Side-chain changes in a nanobody directed at a PIN domain protein

The site on this PIN domain-containing protein from Alphaproteobacteria posed a problem of mixed chemistry. Its largely helical surface combined nonpolar side chains, which are favorably shielded from water, with acidic groups and backbone atoms that need polar partners when covered.

Target sequence: MRHLLLDTHAWAWSMTADIRLSATAIAAIEQAETVSISAISLFEIGQKVRFGKWPEMAPFLDQLIPLAKEQGGRLLEVSLETSLLAATLAWDHRDPFDRIIAATAITRGLQLISTDSGFAALAVMQKWPGLVW

Starting nanobody: EVQLVESGGGLVQAGGSLGLSCSASGLNKWYNVLGWYRQAPGKQREFVARITIAGIPEYADTVKGRFTISRDNAKNTVYLQMNSLKPEDTAVYYCSSGSGSEGEYWGQGTLVTVSS

In silico complex, binder last:
């Protein structure tokens, strides 16, 4: 009955078998009914590779969409509602990628897979679906 | 349930080449490492090669430069191209699937015999 959203790093670590993906995250993904990826994660990877900030992902850029589909992932666009929520969340966190990811989790009712403890602050919100790591 | 079925084993002369394949089903499509291990008679199973979903390979030192691992995610199939084969490569080759440095699931194996 779990419906998950992977943050950008969790998805990258899944496809590269990176040990930084926690055992708890791996188990949750295995048991999940759905696993989703936001379009904003594609943008984040592409931008960071272009800027030289994530060179190890450069070989995989043209494969990102096919890989997500082959993994059986739900590829989510960023809705108008999600965009506005990301901008207005009462959350003292400035990273726009993370704000869009959090808003996606909320508007879609998805538990977030992320190592970033900054998301833990959202637990005070009734509509926050949860953080798994 | 994860199922792994190897094929392609056989007899080959030293210096020759052989390709193995392994059809996988039931994999966790988000986090898996496919690979090959081998076991010679009377010896422990040893690592040969592994490959991530993104296609990043790793090889045992004894096979680097001679063996090539690849995978086709759409077909859930992993391949091992073995070139410049030596008699010490004689073993039962096992396809493996896991989430770490060692396999959790194993096929039944395919025999490779390299004659001198």
């Amino acid at each position: 009955m779990r419906h998950l959203l992977l943050d950008t790093h969790a998805w990258a670590w899944s496809m590269t078998a990176d040990i930084r993906l926690s055992a708890t995250a791996i188990a949750a993904i295995e048991q999940a009914e759905t696993v989703s990826i936001s379009a904003i994660s594609l943008f984040e990877i592409g931008q960071k590779v272009r800027f030289g900030k994530w060179p190890e992902m450069a070989p995989f850029l043209d494969q990102l969409i096919p890989l997500a589909k082959e993994q059986g992932g739900r590829l989510l666009e960023v809705s108008l509602e999600t965009s506005l929520l990301a901008a207005t969340l009462a959350w003292d966190h400035r990273d726009p990628f993370d704000r869009i990811i959090a808003a996606t989790a909320i508007t879609r009712g998805l538990q977030l897979i992320s190592t970033d403890s900054g998301f833990a602050a959202l637990a005070v919100m009734q509509k926050w679906p949860g953080l798994v790591w | 349930e994860v199922q792994l079925v190897e094929s392609g084993g056989g007899l080959v002369q030293a210096g020759g080449s052989l390709g193995l394949s392994c059809s996988a089903s039931g994999l966790n499509k988000w986090y898996n490492v496919l690979g090959w291990y081998r076991q010679a008679p009377g010896k422990q199973r040893e690592f040969v090669a592994r490959i991530t979903i993104a296609g990043i390979p790793e090889y045992a030192d004894t096979v680097k430069g001679r063996f090539t691992i690849s995978r086709d995610n759409a077909k859930n199939t992993v391949y091992l191209q073995m070139n410049s084969l030596k008699p010490e490569d004689t073993a039962v080759y096992y396809c493996s699937s896991g989430s770490g440095s060692e396999g959790e699931y194993w096929g039944q194996g395919t025999l490779v015999t390299v004659s001198s």

All structures and binding effects described here were computed rather than measured. Residues were numbered sequentially along each chain, not by an antibody scheme. Each round altered the working design, the best binder up to that point, and was compared with it.

Round 1 made the change K29->R in CDR1, with no predicted shift in affinity. Lysine had rested against target Q71 and hydrogen-bonded to it through the backbone. Arginine kept the packing without that bond, while binder N73 gained a bond to target E70. The two may have offset each other, and lysine was retained.

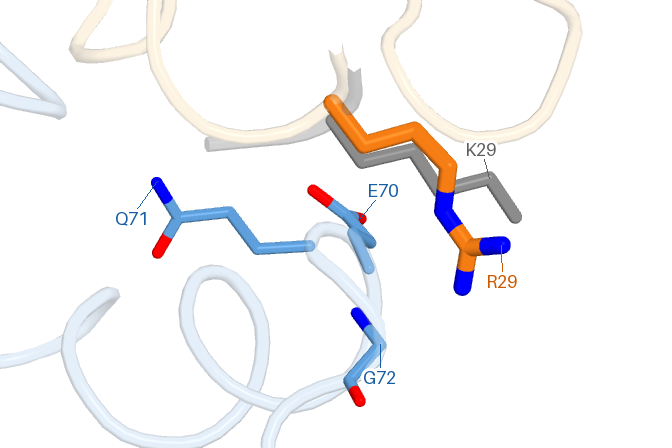
K29->R near target E70, Q71 and G72, with the old side chain gray, the new one orange and target residues blue. Throughout, dashed lines are the polar contacts of just the one model drawn; the text counts only contacts that most of the models share.

Round 2 tested A54->F in CDR2; predicted affinity fell sharply. Alanine had fitted against target M15 and F60, its backbone bonded to that of M15. The variant could not be placed reliably, but a phenyl ring was probably too large for such a close approach.

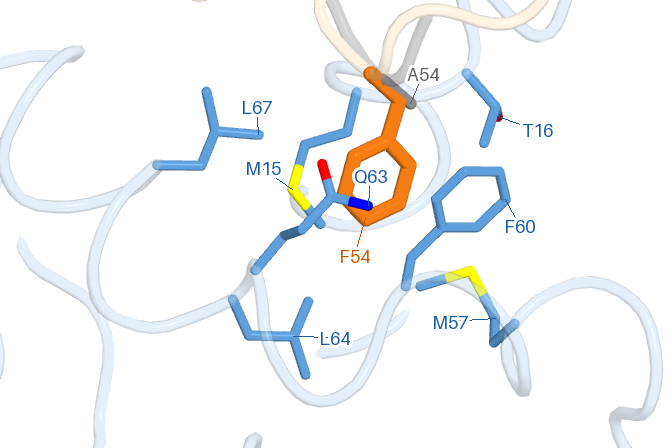
A54->F with target M15, T16, F60 and L67.

In round 3, the binder with W30->L and I53->Y was predicted to bind far less well than the working design. In CDR1, W30 had filled a mostly nonpolar pocket formed by target L6, W11, I29, V35, I37, Q71 and G73, hydrogen-bonding to S14 and the Q71 backbone. In CDR2, I53 had touched target M15 and L67. No dependable complex emerged, and neither change could be blamed alone, although leucine lacks the breadth and NH donor of an indole.

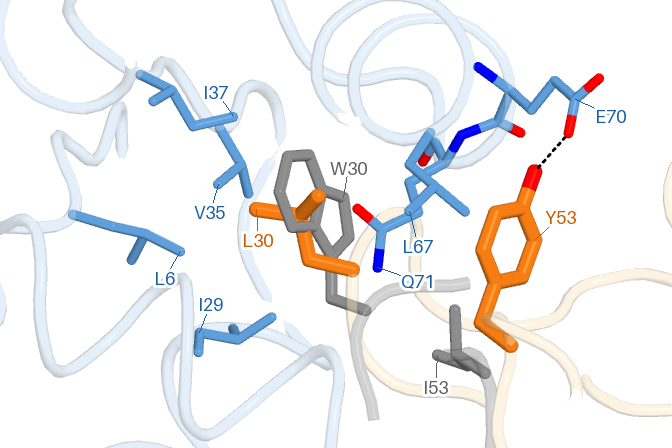
W30->L and I53->Y with target L6, V35, I37, L67 and Q71.

Round 4 paired W30->L with A54->Q, and the predicted outcome was a large loss of affinity. The binding geometry was again uncertain. Leucine may have underfilled the tryptophan pocket, and glutamine may have crowded target M15 and F60, but their effects were not separable.

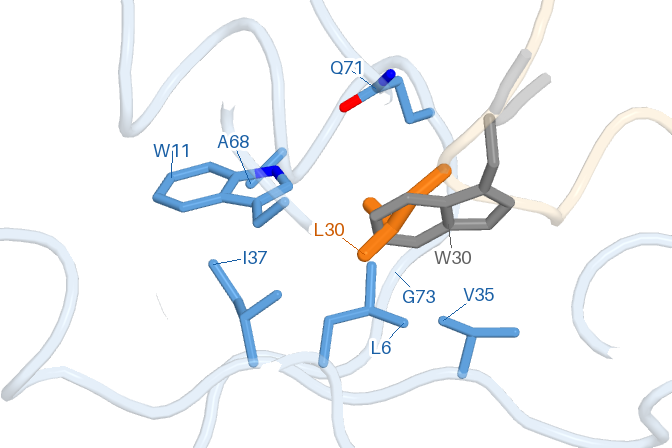
W30->L with target L6, W11, V35 and I37.

Round 5 tested W30->Q alone; computed affinity decreased, and no trustworthy arrangement was found. Glutamine can donate hydrogen bonds, but offers little nonpolar surface to target L6, V35 and I37. The pocket therefore seemed to need the ring itself.

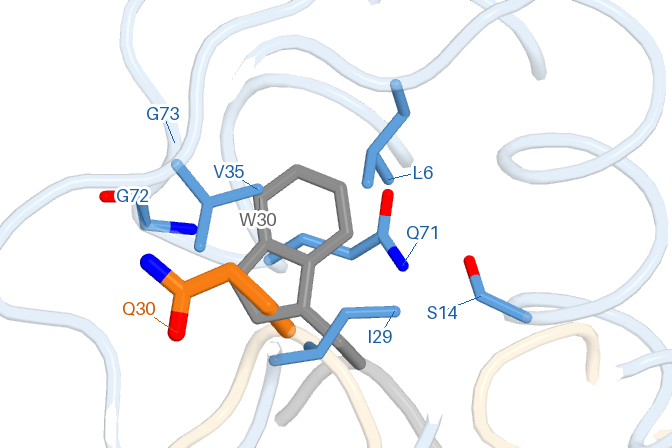
W30->Q with target L6, S14, I29, V35 and Q71.

In round 6, the binder with Y31->D in CDR1 was predicted to fall far short of the working design. Tyrosine had lain across target S14, A17, L21 and I26. The aspartate variant gave no reliable structure, but a carboxylate would plausibly be costly to strip of water on this mostly nonpolar patch.

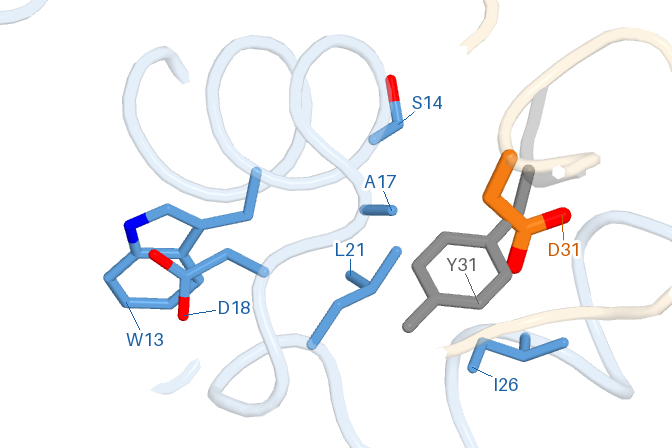
Y31->D with target S14, A17, D18, L21 and I26.

Round 7 introduced A54->G, with a predicted loss of affinity. The backbone bond to target M15 survived, and binder T52 added another, but position 54 no longer packed against M15 and F60. Together with round 2, this suggested a space suited to about one methyl group. The starting sequence remained the working design.

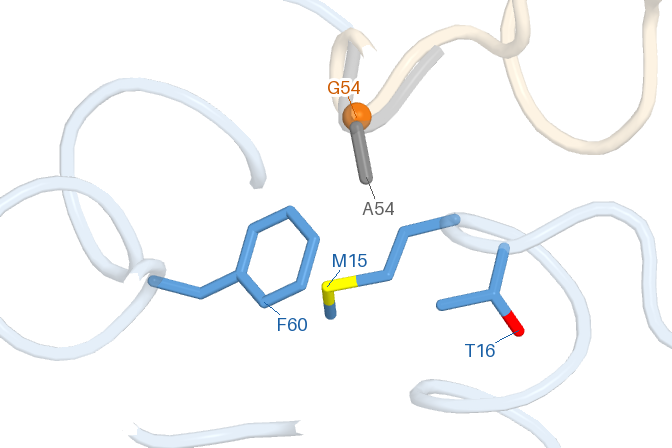
A54->G with target M15, T16 and F60.

Round 8 tested G100->R in CDR3; predicted affinity increased, and the change was kept. Glycine had made no lasting contact, whereas arginine grazed target I19, S22 and A23. Its length may have extended the interface, although such light contact explained the gain only in part.

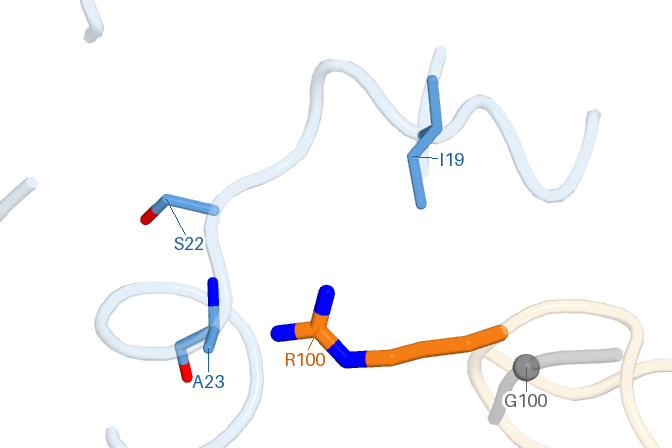
G100->R with target I19, S22 and A23.

In round 9, the binder with Y31->G and I53->F was predicted to outbind the working design by a wide margin, and both changes were carried forward. In the preceding model, Y31 had covered its patch and bonded to the backbone of target A17 and D18. Glycine gave this up and formed a backbone-to-backbone bond with target S14, which binder W30 now packed against instead of bonding to. I53 had contacted only target M15, through packing and a backbone bond. Phenylalanine lost that bond but spread across M15, L67, E70 and Q71. Binder N73 also bonded to target E70, and binder S99 met target I26.

The broader ring may have covered the helical surface better, while removing tyrosine may have made room for CDR3, since R100 now lay against target A17 and I26. Neither change was tested alone. Still, tyrosine was dispensable in this setting, which suggested that round 6 reflected more than the loss of its ring.

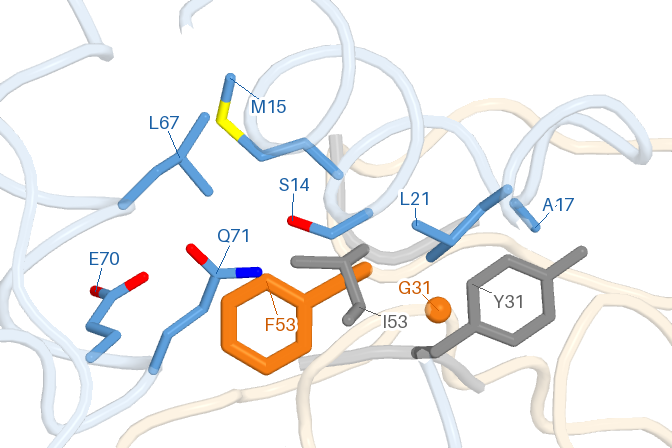
Y31->G and I53->F with target S14, M15, A17, L67, E70 and Q71.

Round 10 combined S99->G and R100->G in CDR3, and the predicted outcome was weaker binding. Serine had touched target I26. Arginine had packed along target A17, D18, I19 and I26 and bonded to the backbone of I19 and L21. Neither glycine held a contact, and binder N28 lost its bond to target E30. The result agreed with round 8, although serine's removal or added loop flexibility could have contributed.

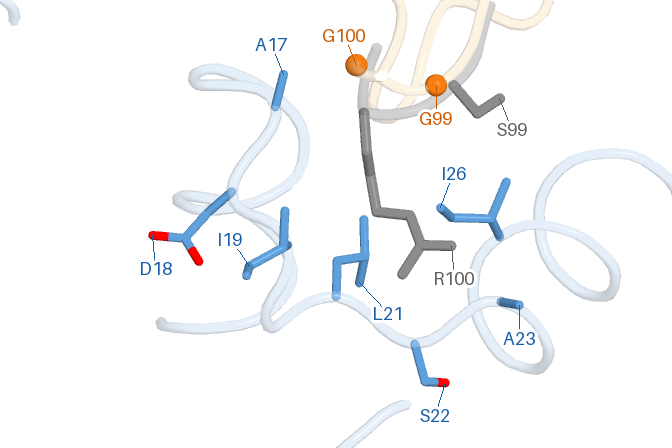
S99->G and R100->G with target A17, D18, I19, L21 and I26.

Round 11 tested S101->A in CDR3; computed affinity matched the working design, which stayed as it was. Neither residue engaged the target steadily. The bond from binder N28 to target E30 disappeared without evident cost, suggesting that it mattered little.

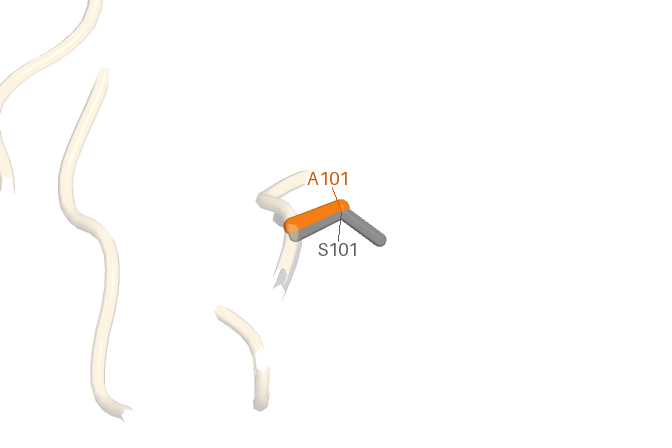
S101->A, with no target residue close enough to be drawn.

In round 12, the binder with W30->Q and R100->N was predicted to underperform the working design severely. Glutamine reached only target V35 and Q71 in the pocket, and asparagine merely brushed target I26. Binder N28 lost its contacts with target E30, and binder K29 its backbone bond to target Q71. New bonds from binder N28, F53 and S99 did not compensate. Both changes shed buried surface, though only W30->Q had been shown to be unfavorable alone.

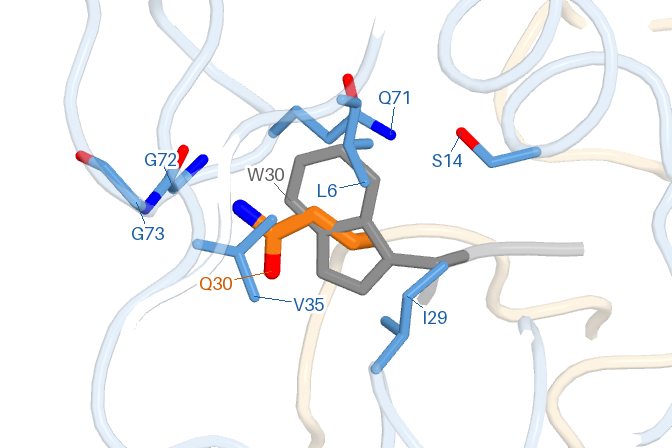
W30->Q with target L6, S14, I29, V35 and Q71.

Round 13 introduced S99->N, with essentially no predicted effect on affinity. Asparagine leaned on target I26 as serine had, and its amide found no new partner. Either small polar residue appeared adequate, and serine stayed.

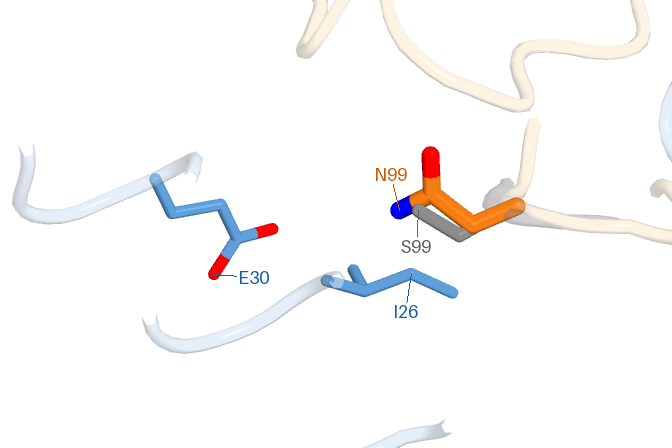
S99->N with target I26 and E30.

Round 14 tested N28->V in CDR1 with R100->I; predicted affinity was about level, and the pair was not adopted. Valine kept the packing on target E30 without the hydrogen bond. Isoleucine lost arginine's bonds to the target backbone but covered A17, D18, I19, L21 and I26. Unless the changes offset each other, coverage of this patch seemed more important than positive charge.

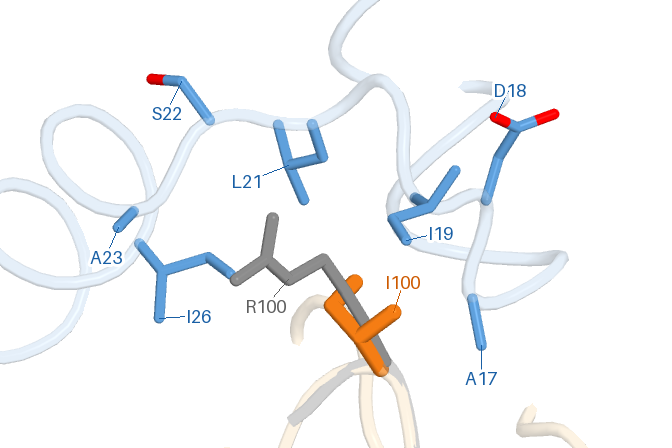
R100->I with target A17, D18, I19, L21 and I26.

In round 15, the binder with E102->R in CDR3 was predicted to match the working design and was not kept. Glutamate had made no stable contact, whereas arginine formed a salt bridge with target E30. Binder S101 gained packing and binder F53 a backbone bond, but binder W30 lost its bond to target Q71, and binder S99 and R100 lost some packing. These shifts, or competition from water, may have cancelled any benefit of the ion pair.

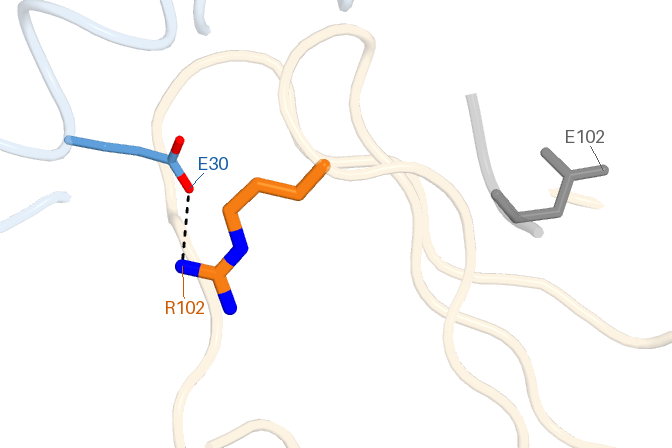
E102->R near target E30, with the old binder superimposed on the new pose.

The best design overall was that of round 9, carrying Y31->G, I53->F and G100->R. Its interface was modelled with confidence, and it was predicted to bind far better than the starting nanobody.

Final sequence: EVQLVESGGGLVQAGGSLGLSCSASGLNKWGNVLGWYRQAPGKQREFVARITFAGIPEYADTVKGRFTISRDNAKNTVYLQMNSLKPEDTAVYYCSSGSRSEGEYWGQGTLVTVSS

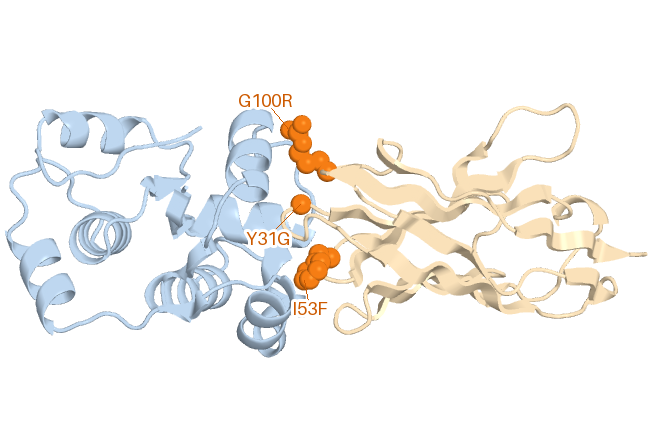
The final complex, with the target pale blue, the binder pale orange and side chains that differ from the start shown as orange spheres.

The predictions favored tryptophan at binder position 30, filling the pocket around target L6, W11, V35 and I37, and alanine at 54, against target M15 and F60. They favored glycine at 31 together with phenylalanine at 53, the former bonding to the target S14 backbone and the latter covering target M15 and L67. Position 100 was best served by a side chain able to cover target A17, I19 and I26, such as arginine or possibly isoleucine. The changes to avoid were a smaller or polar replacement at 30, aspartate at 31, and either a bulky ring or glycine at 54. Conservative changes at 29, 99 and 101, and an added salt bridge to target E30, brought no predicted advantage.